Client: The site on the pre-tape measure chaperone protein mixes greasy side chains with charged ones, so a binder has to bury the former without stranding the latter. How do its side chains cope?

The target sequence is: MTDKIKIDMLDLFSTDRESEEAGVWIYLDEAEQTGFKIRALGAKAVLDLREELTKKYQSLIRAGGKLPDEKVEEINLKVIAGGVLADWKGIIVGGEEIPYSAEAAYTVLSNPKLGKMSAFIAQHSMDAQNYRDDAREDAAKN

The starting design, a 65-residue minibinder, is: MSPEIREAIRLLNEFAKMFWDQGKYKKVPRVFWIKLDVFDLLGKGESSDEEILQMVKEDLEELDS

Modelled complex:
């Protein structure tokens, strides 16, 4: 039976919201052995985690106060490690491959020698190009 | 979302790219934090667009100083 030409409503009208919530793979190498699965900044998992981690400071924030810089850095890194990152593969630190978990990611990203790593992950979470219909395929080629 | 807020978000994205290109990697997560504040304030609906835009302006000026 030969294929019929059809227009799939998902191909034509699908939103990028599903890739934003699940995350897209961003690889460091062409062989796709090393990479991060990165949710968009606006994903529910990201916003919910930030809200949970800031819950006890809401009175201060509503009064117009600001968290100390050190607390902002801690919470931000936890949000990146456990909310923005959904997974990773092939991450080796000091000769050891480290399986993904939110806790392991926070430990790795807390290493002051790896500040570029958290910046890389945050940057890609803010790049709307990563979350269009064909973004996952393009990100895999990067 | 108002056009002014959309433009502020676009500007934040441009600053993140600028800081990355300049090797100022510690500033990139601070742009991320400002954007989270914008989305939080929009979701709560307790701040006017002008208050949100002023926060973005002040935080970016401090960060870019």
């Amino acid at each position: 039976m030969t294929d019929k030409i059809k227009i799939d409503m998902l191909d034509l009208f699908s939103t990028d919201r599903e890739s934003e919530e699940a995350g897209v793979w961003i690889y460091l190498d062409e062989a796709e052995q090393t990479g991060f699965k990165i949710r968009a900044l606006g994903a529910k998992a990201v916003l919910d985690l930030r809200e949970e981690l800031t819950k006890k400071y809401q009175s201060l924030i509503r009064a117009g106060g600001k968290l100390p810089d050190e607390k902002v850095e801690e919470i931000n890194l936890k949000v990146i490690a456990g909310g923005v990152l959904a997974d990773w593969k092939g991450i080796i630190v000091g000769g050891e491959e480290i399986p993904y978990s939110a806790e392991a990611a926070y430990t790795v990203l807390s290493n002051p020698k790896l500040g570029k790593m958290s910046a890389f992950i945050a940057q890609h979470s803010m790049d709307a190009q990563n979350y269009r219909d064909d973004a996952r395929e393009d990100a895999a080629k990067n | 979302m108002s056009p002014e807020i959309r433009e502020a978000i676009r500007l934040l994205n441009e600053f993140a790219k600028m800081f990355w290109d300049q090797g100022k990697y510690k500033k990139v997560p601070r742009v991320f934090w400002i954007k989270l504040d914008v989305f939080d304030l929009l979701g709560k609906g307790e701040s006017s667009d002008e208050e949100i835009l002023q926060m973005v302006k002040e935080d970016l000026e401090e960060l870019d100083s």

Consultant: All structures and binding changes here are computed predictions, not observations. The binder's second helix supplies most of the starting interface, facing target residues that include Leu41, Arg50, Asn76 and Ala119, while its first helix adds Trp20. Each variant is built on the running best and compared with it.

Client: Which direction does binding move with Arg30→Asn?

Consultant: Sharply downward, in the prediction. Arginine grazes the target's Val72 and Asn76, asparagine grazes only Asn76, and binder Phe39 loses target Gly42. Such small changes hardly explain the drop, though losing positive charge may matter.

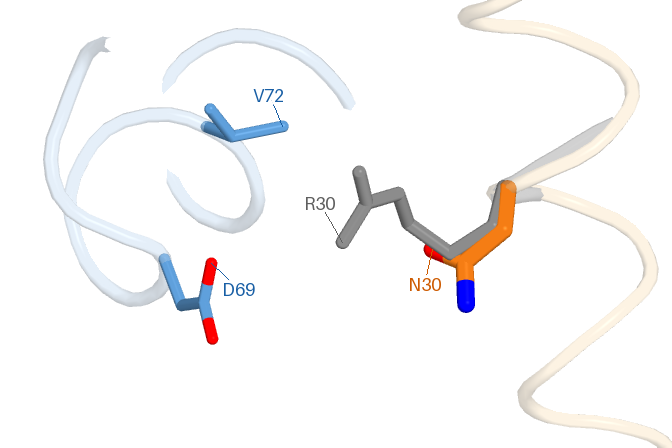
Arg30→Asn near target Asp69 and Val72, with the old side chain gray, the new one orange and target residues blue. Here and below, any dashes link polar atoms that lie close in one sampled model; a bond that most other predictions lack is treated as absent in the text.

Client: What happens to affinity with Trp33→Leu?

Consultant: Predicted affinity falls steeply. Tryptophan lies against the target's Arg50, Val72, Ile75 and Asn76, whereas leucine cannot be placed reliably. It is probably too small to span that surface.

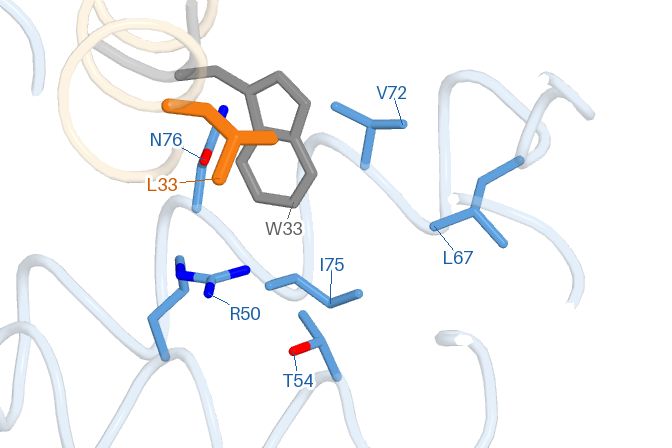
Trp33→Leu near target Arg50, Val72, Ile75 and Asn76.

Client: Does Val28→Thr compromise binding?

Consultant: Yes, severely, as modelled. Threonine keeps valine's contacts with target Ala119 and Gln123, and binder Asp40 gains a salt bridge to target Arg50. The shapes are similar, so the likely cost is burying a hydroxyl in place of a methyl.

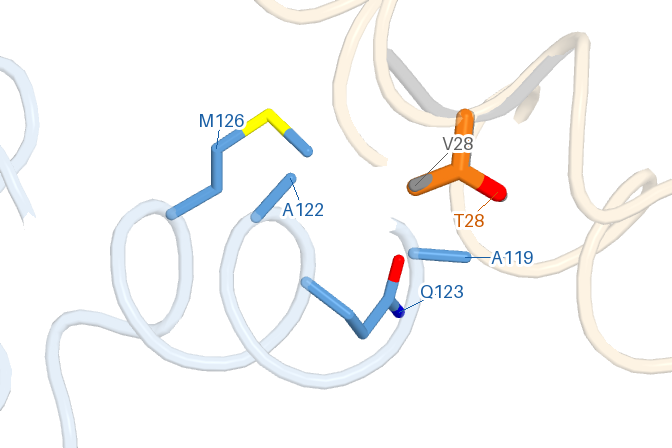
Val28→Thr near target Ala119 and Gln123.

Client: Which way does binding go with Phe39→Ile?

Consultant: Upward, by prediction, making this the running best. Isoleucine keeps the target's Leu41 and Leu47 but leaves Gly42. Elsewhere, binder Trp20 gains target Gln123, and binder Leu36 loses its backbone hydrogen bond to target Arg50. A compact aliphatic group may fit the two leucines better than a ring.

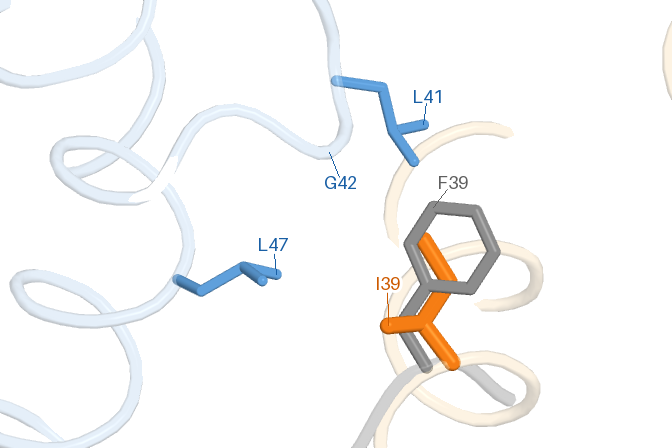
Phe39→Ile near target Leu41, Gly42 and Leu47.

Client: How does affinity respond to Leu36→Trp?

Consultant: It is predicted to fall a long way. Tryptophan keeps leucine's contacts with target Leu41 and Arg50 and adds Val46, but binder Phe32 loses target Val79. The bulk may disturb neighbouring packing.

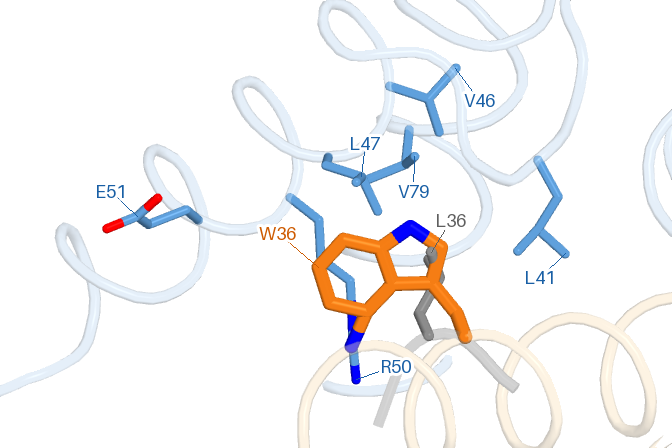
Leu36→Trp near target Leu41, Val46, Arg50 and Val79.

Client: With Ile39 in the binder, does Trp33→Leu compromise binding?

Consultant: Yes, the computed loss is again large. Here tryptophan makes a backbone hydrogen bond to target Arg50 on top of its earlier packing, while leucine still finds no clear position.

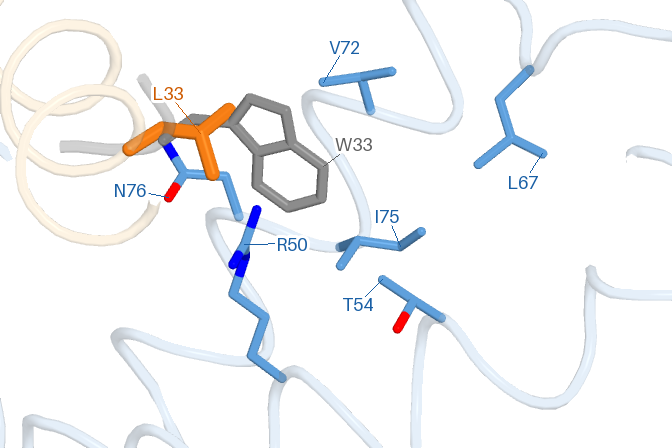
Trp33→Leu in the Ile39 binder, near target Arg50, Val72, Ile75 and Asn76.

Client: Where does Leu36→Tyr take binding?

Consultant: Far downward, in the prediction. Tyrosine adds target Leu47 to Leu41 and Arg50, but binder Ile39 loses that same Leu47, and binder Phe32 loses target Ile80 and Ala122. The ring seems to gain contact at its neighbours' expense.

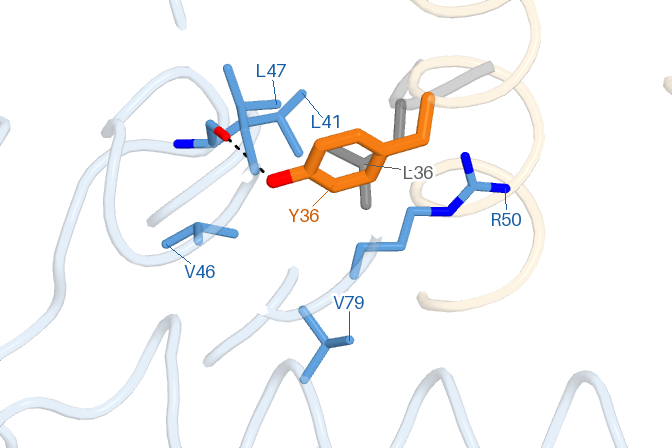
Leu36→Tyr near target Leu41, Leu47 and Arg50.

Client: What does Val28→Tyr do to affinity?

Consultant: Modelled affinity drops sharply. Valine rests on target Ala119 and Gln123, but tyrosine's placement is uncertain, suggesting too little room for a ring.

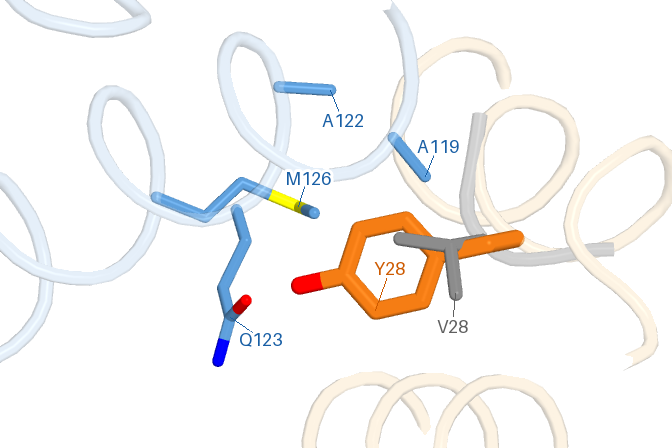
Val28→Tyr near target Ala119, Ala122 and Gln123.

Client: Is binding compromised by Leu36→Gln?

Consultant: Yes, heavily, by prediction. Leucine's packing against target Leu41 and Arg50 gives way to a polar side chain with no dependable position. Together with the aromatic variants, this suggests a need for a medium-sized hydrophobic group.

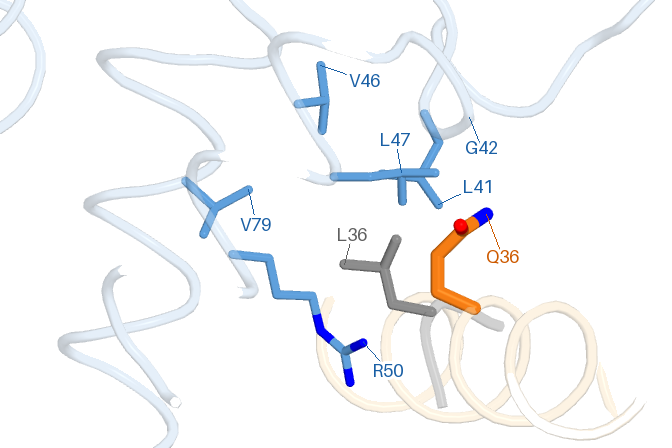
Leu36→Gln near target Leu41, Leu47 and Arg50.

Client: Which direction does binding move with Asn13→Leu, in the first helix?

Consultant: Steeply downward, as computed. Asparagine only brushes target Met126, while leucine packs against it. That looks favorable, so the contacts leave this result unexplained.

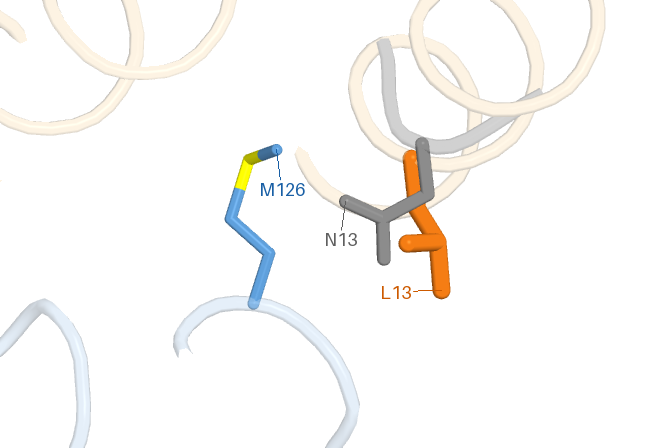
Asn13→Leu near target Met126.

Client: What happens to affinity with Tyr25→Asp?

Consultant: Predicted affinity holds roughly steady, and the running best keeps tyrosine. The ring lies on target Lys116 and Ala119, whereas aspartate touches Gly115 and forms a salt bridge with Lys116. The charge pair plausibly offsets the lost packing.

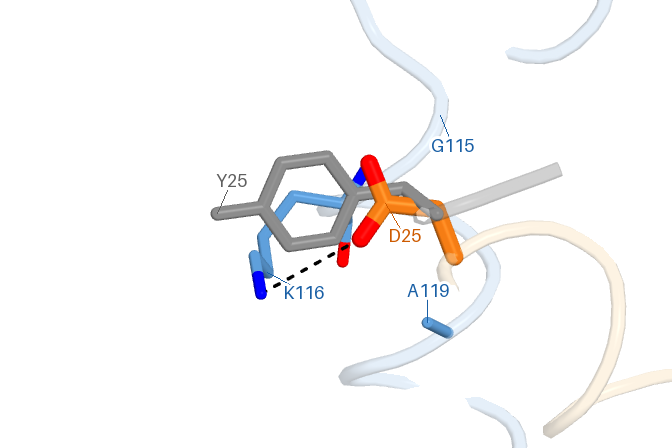
Tyr25→Asp near target Gly115, Lys116 and Ala119.

Client: Does Tyr25→Ser compromise binding?

Consultant: Yes, it is expected to weaken. Serine keeps target Lys116 but not Ala119, and binder Trp20 loses its own contact with that lysine. With neither a ring nor a charge, serine apparently offers no compensation.

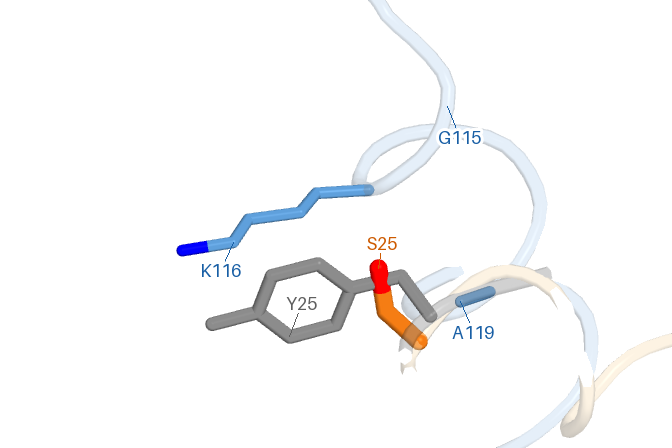
Tyr25→Ser near target Gly115, Lys116 and Ala119.

Client: Which way does Lys35→Arg move binding?

Consultant: Upward, in the prediction, so it joins Ile39 in the running best. Lysine touches target Leu41 and Met126, arginine only Leu41, while binder Pro29 gains target Ser118. The helix may settle differently, but the contacts give no clear reason for the gain.

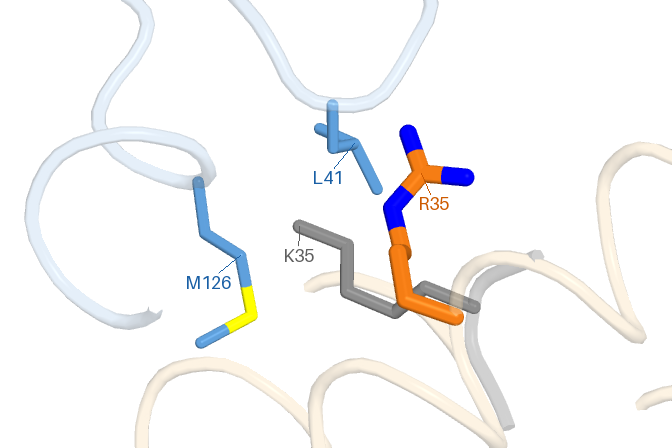
Lys35→Arg near target Leu41 and Met126.

Client: What becomes of affinity with Trp20→Phe?

Consultant: Computed affinity stays about level, and tryptophan is retained. Both rings contact target Lys116, Ala119, Phe120 and Gln123, so the smaller seems sufficient. Binder Tyr25 and Val28 pick up target Gly115 and Gln123 respectively, while binder Pro29 loses Ser118.

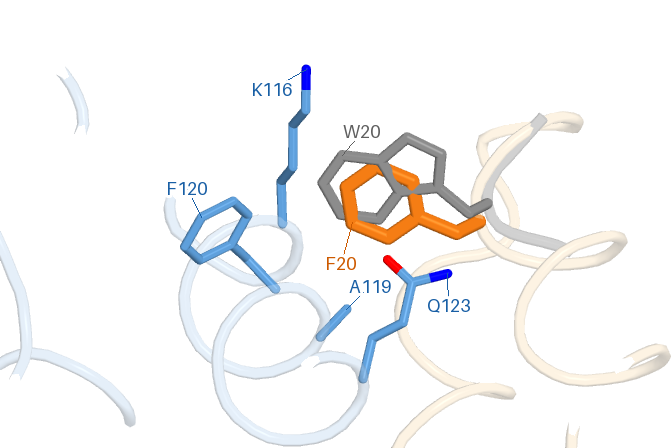
Trp20→Phe near target Lys116, Ala119, Phe120 and Gln123.

Client: Does Arg30→Tyr compromise binding?

Consultant: Yes, greatly, as modelled. Either residue touches target Val72, though binder Pro29 loses target Ser118. Like asparagine, tyrosine removes a positive charge near the target's Asp69 and Glu73, which could explain both results.

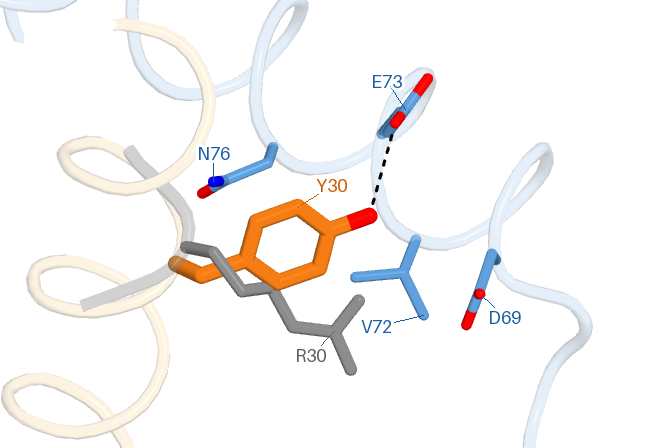
Arg30→Tyr near target Asp69, Val72 and Glu73.

Client: Where does binding go with Val28→Leu?

Consultant: Far downward, by prediction. Leucine touches target Ala119 as valine does, but binder Pro29 loses that contact. Alongside threonine and tyrosine, this implies that the position needs something both small and nonpolar.

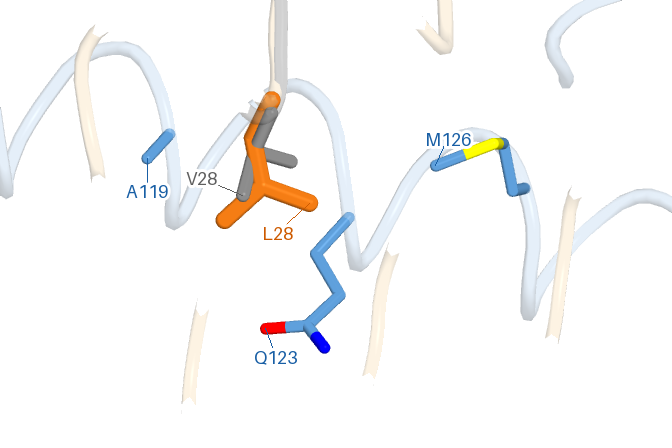
Val28→Leu near target Ala119, Gln123 and Met126.

Client: How does affinity respond to Phe32→Met?

Consultant: Predicted affinity rises, and the mutation enters the running best. Methionine gives up target Val79 but keeps Leu41, Ile80, Val84, Ala122 and Met126. Farther off, binder Met1 meets target Asp133, binder Arg6 forms a salt bridge with target Glu137, and binder Asn13 hydrogen-bonds to target Asn130. A flexible side chain in this hydrophobic patch may let the first helix settle closer.

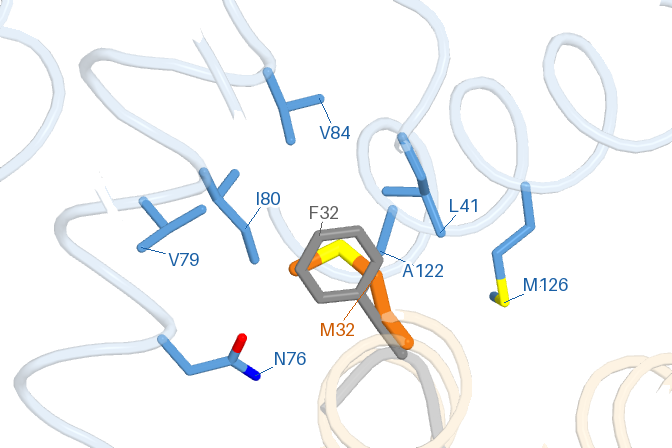
Phe32→Met near target Leu41, Val79, Ile80, Val84, Ala122 and Met126.

Client: Does Ile9→Ser compromise binding?

Consultant: No, predicted binding about matches the running best, which keeps isoleucine. That first-helix residue only skims target Asn130 and Asp133, so there is probably little to lose. Serine makes no lasting contact, while binder Arg35 gains a hydrogen bond to target Asn130.

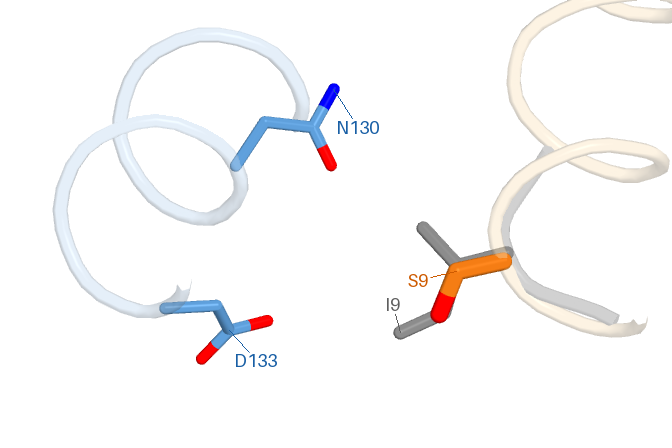
Ile9→Ser near target Asn130 and Asp133.

Client: Which design comes out best overall?

Consultant: The one carrying Phe32→Met + Lys35→Arg + Phe39→Ile. It is predicted to bind far better than the start, and its interface is modelled with confidence.

Its sequence is: MSPEIREAIRLLNEFAKMFWDQGKYKKVPRVMWIRLDVIDLLGKGESSDEEILQMVKEDLEELDS

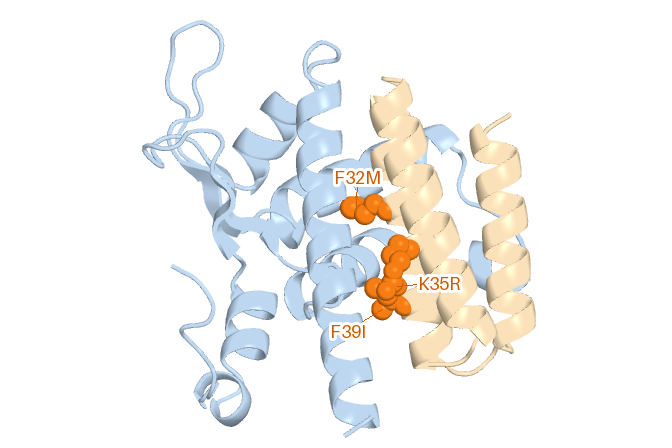
The whole final complex, with the target pale blue, the binder pale orange and the side chains that differ from the start as orange spheres.

Client: So what does this target want from a binder?

Consultant: The predictions favor a closely fitted hydrophobic face on the binder's second helix. That means small Val28 against target Ala119, flexible Met32 against target Ile80, Val84 and Met126, broad Trp33 reaching from target Arg50 to Asn76, and aliphatic Leu36 and Ile39 around target Leu41.

Around that face, they favor complementary polar groups: binder Arg30 with target Asp69 and Glu73, and binder Arg35, Asp37, Arg6 and Asn13 with target Asp133, Arg50, Glu137 and Asn130 respectively, although no variant tests Asp37 or Arg6. There is more freedom at binder position 20, which takes tryptophan or phenylalanine, at 25, which takes tyrosine or aspartate, and at 9, which takes isoleucine or serine.

The predictions argue against extra bulk or polarity at binder positions 28 and 36, shrinking Trp33 to leucine, removing the charge at 30, and placing leucine at 13 or serine at 25. They also caution against judging a side chain by its added contacts alone, since its neighbours may lose theirs.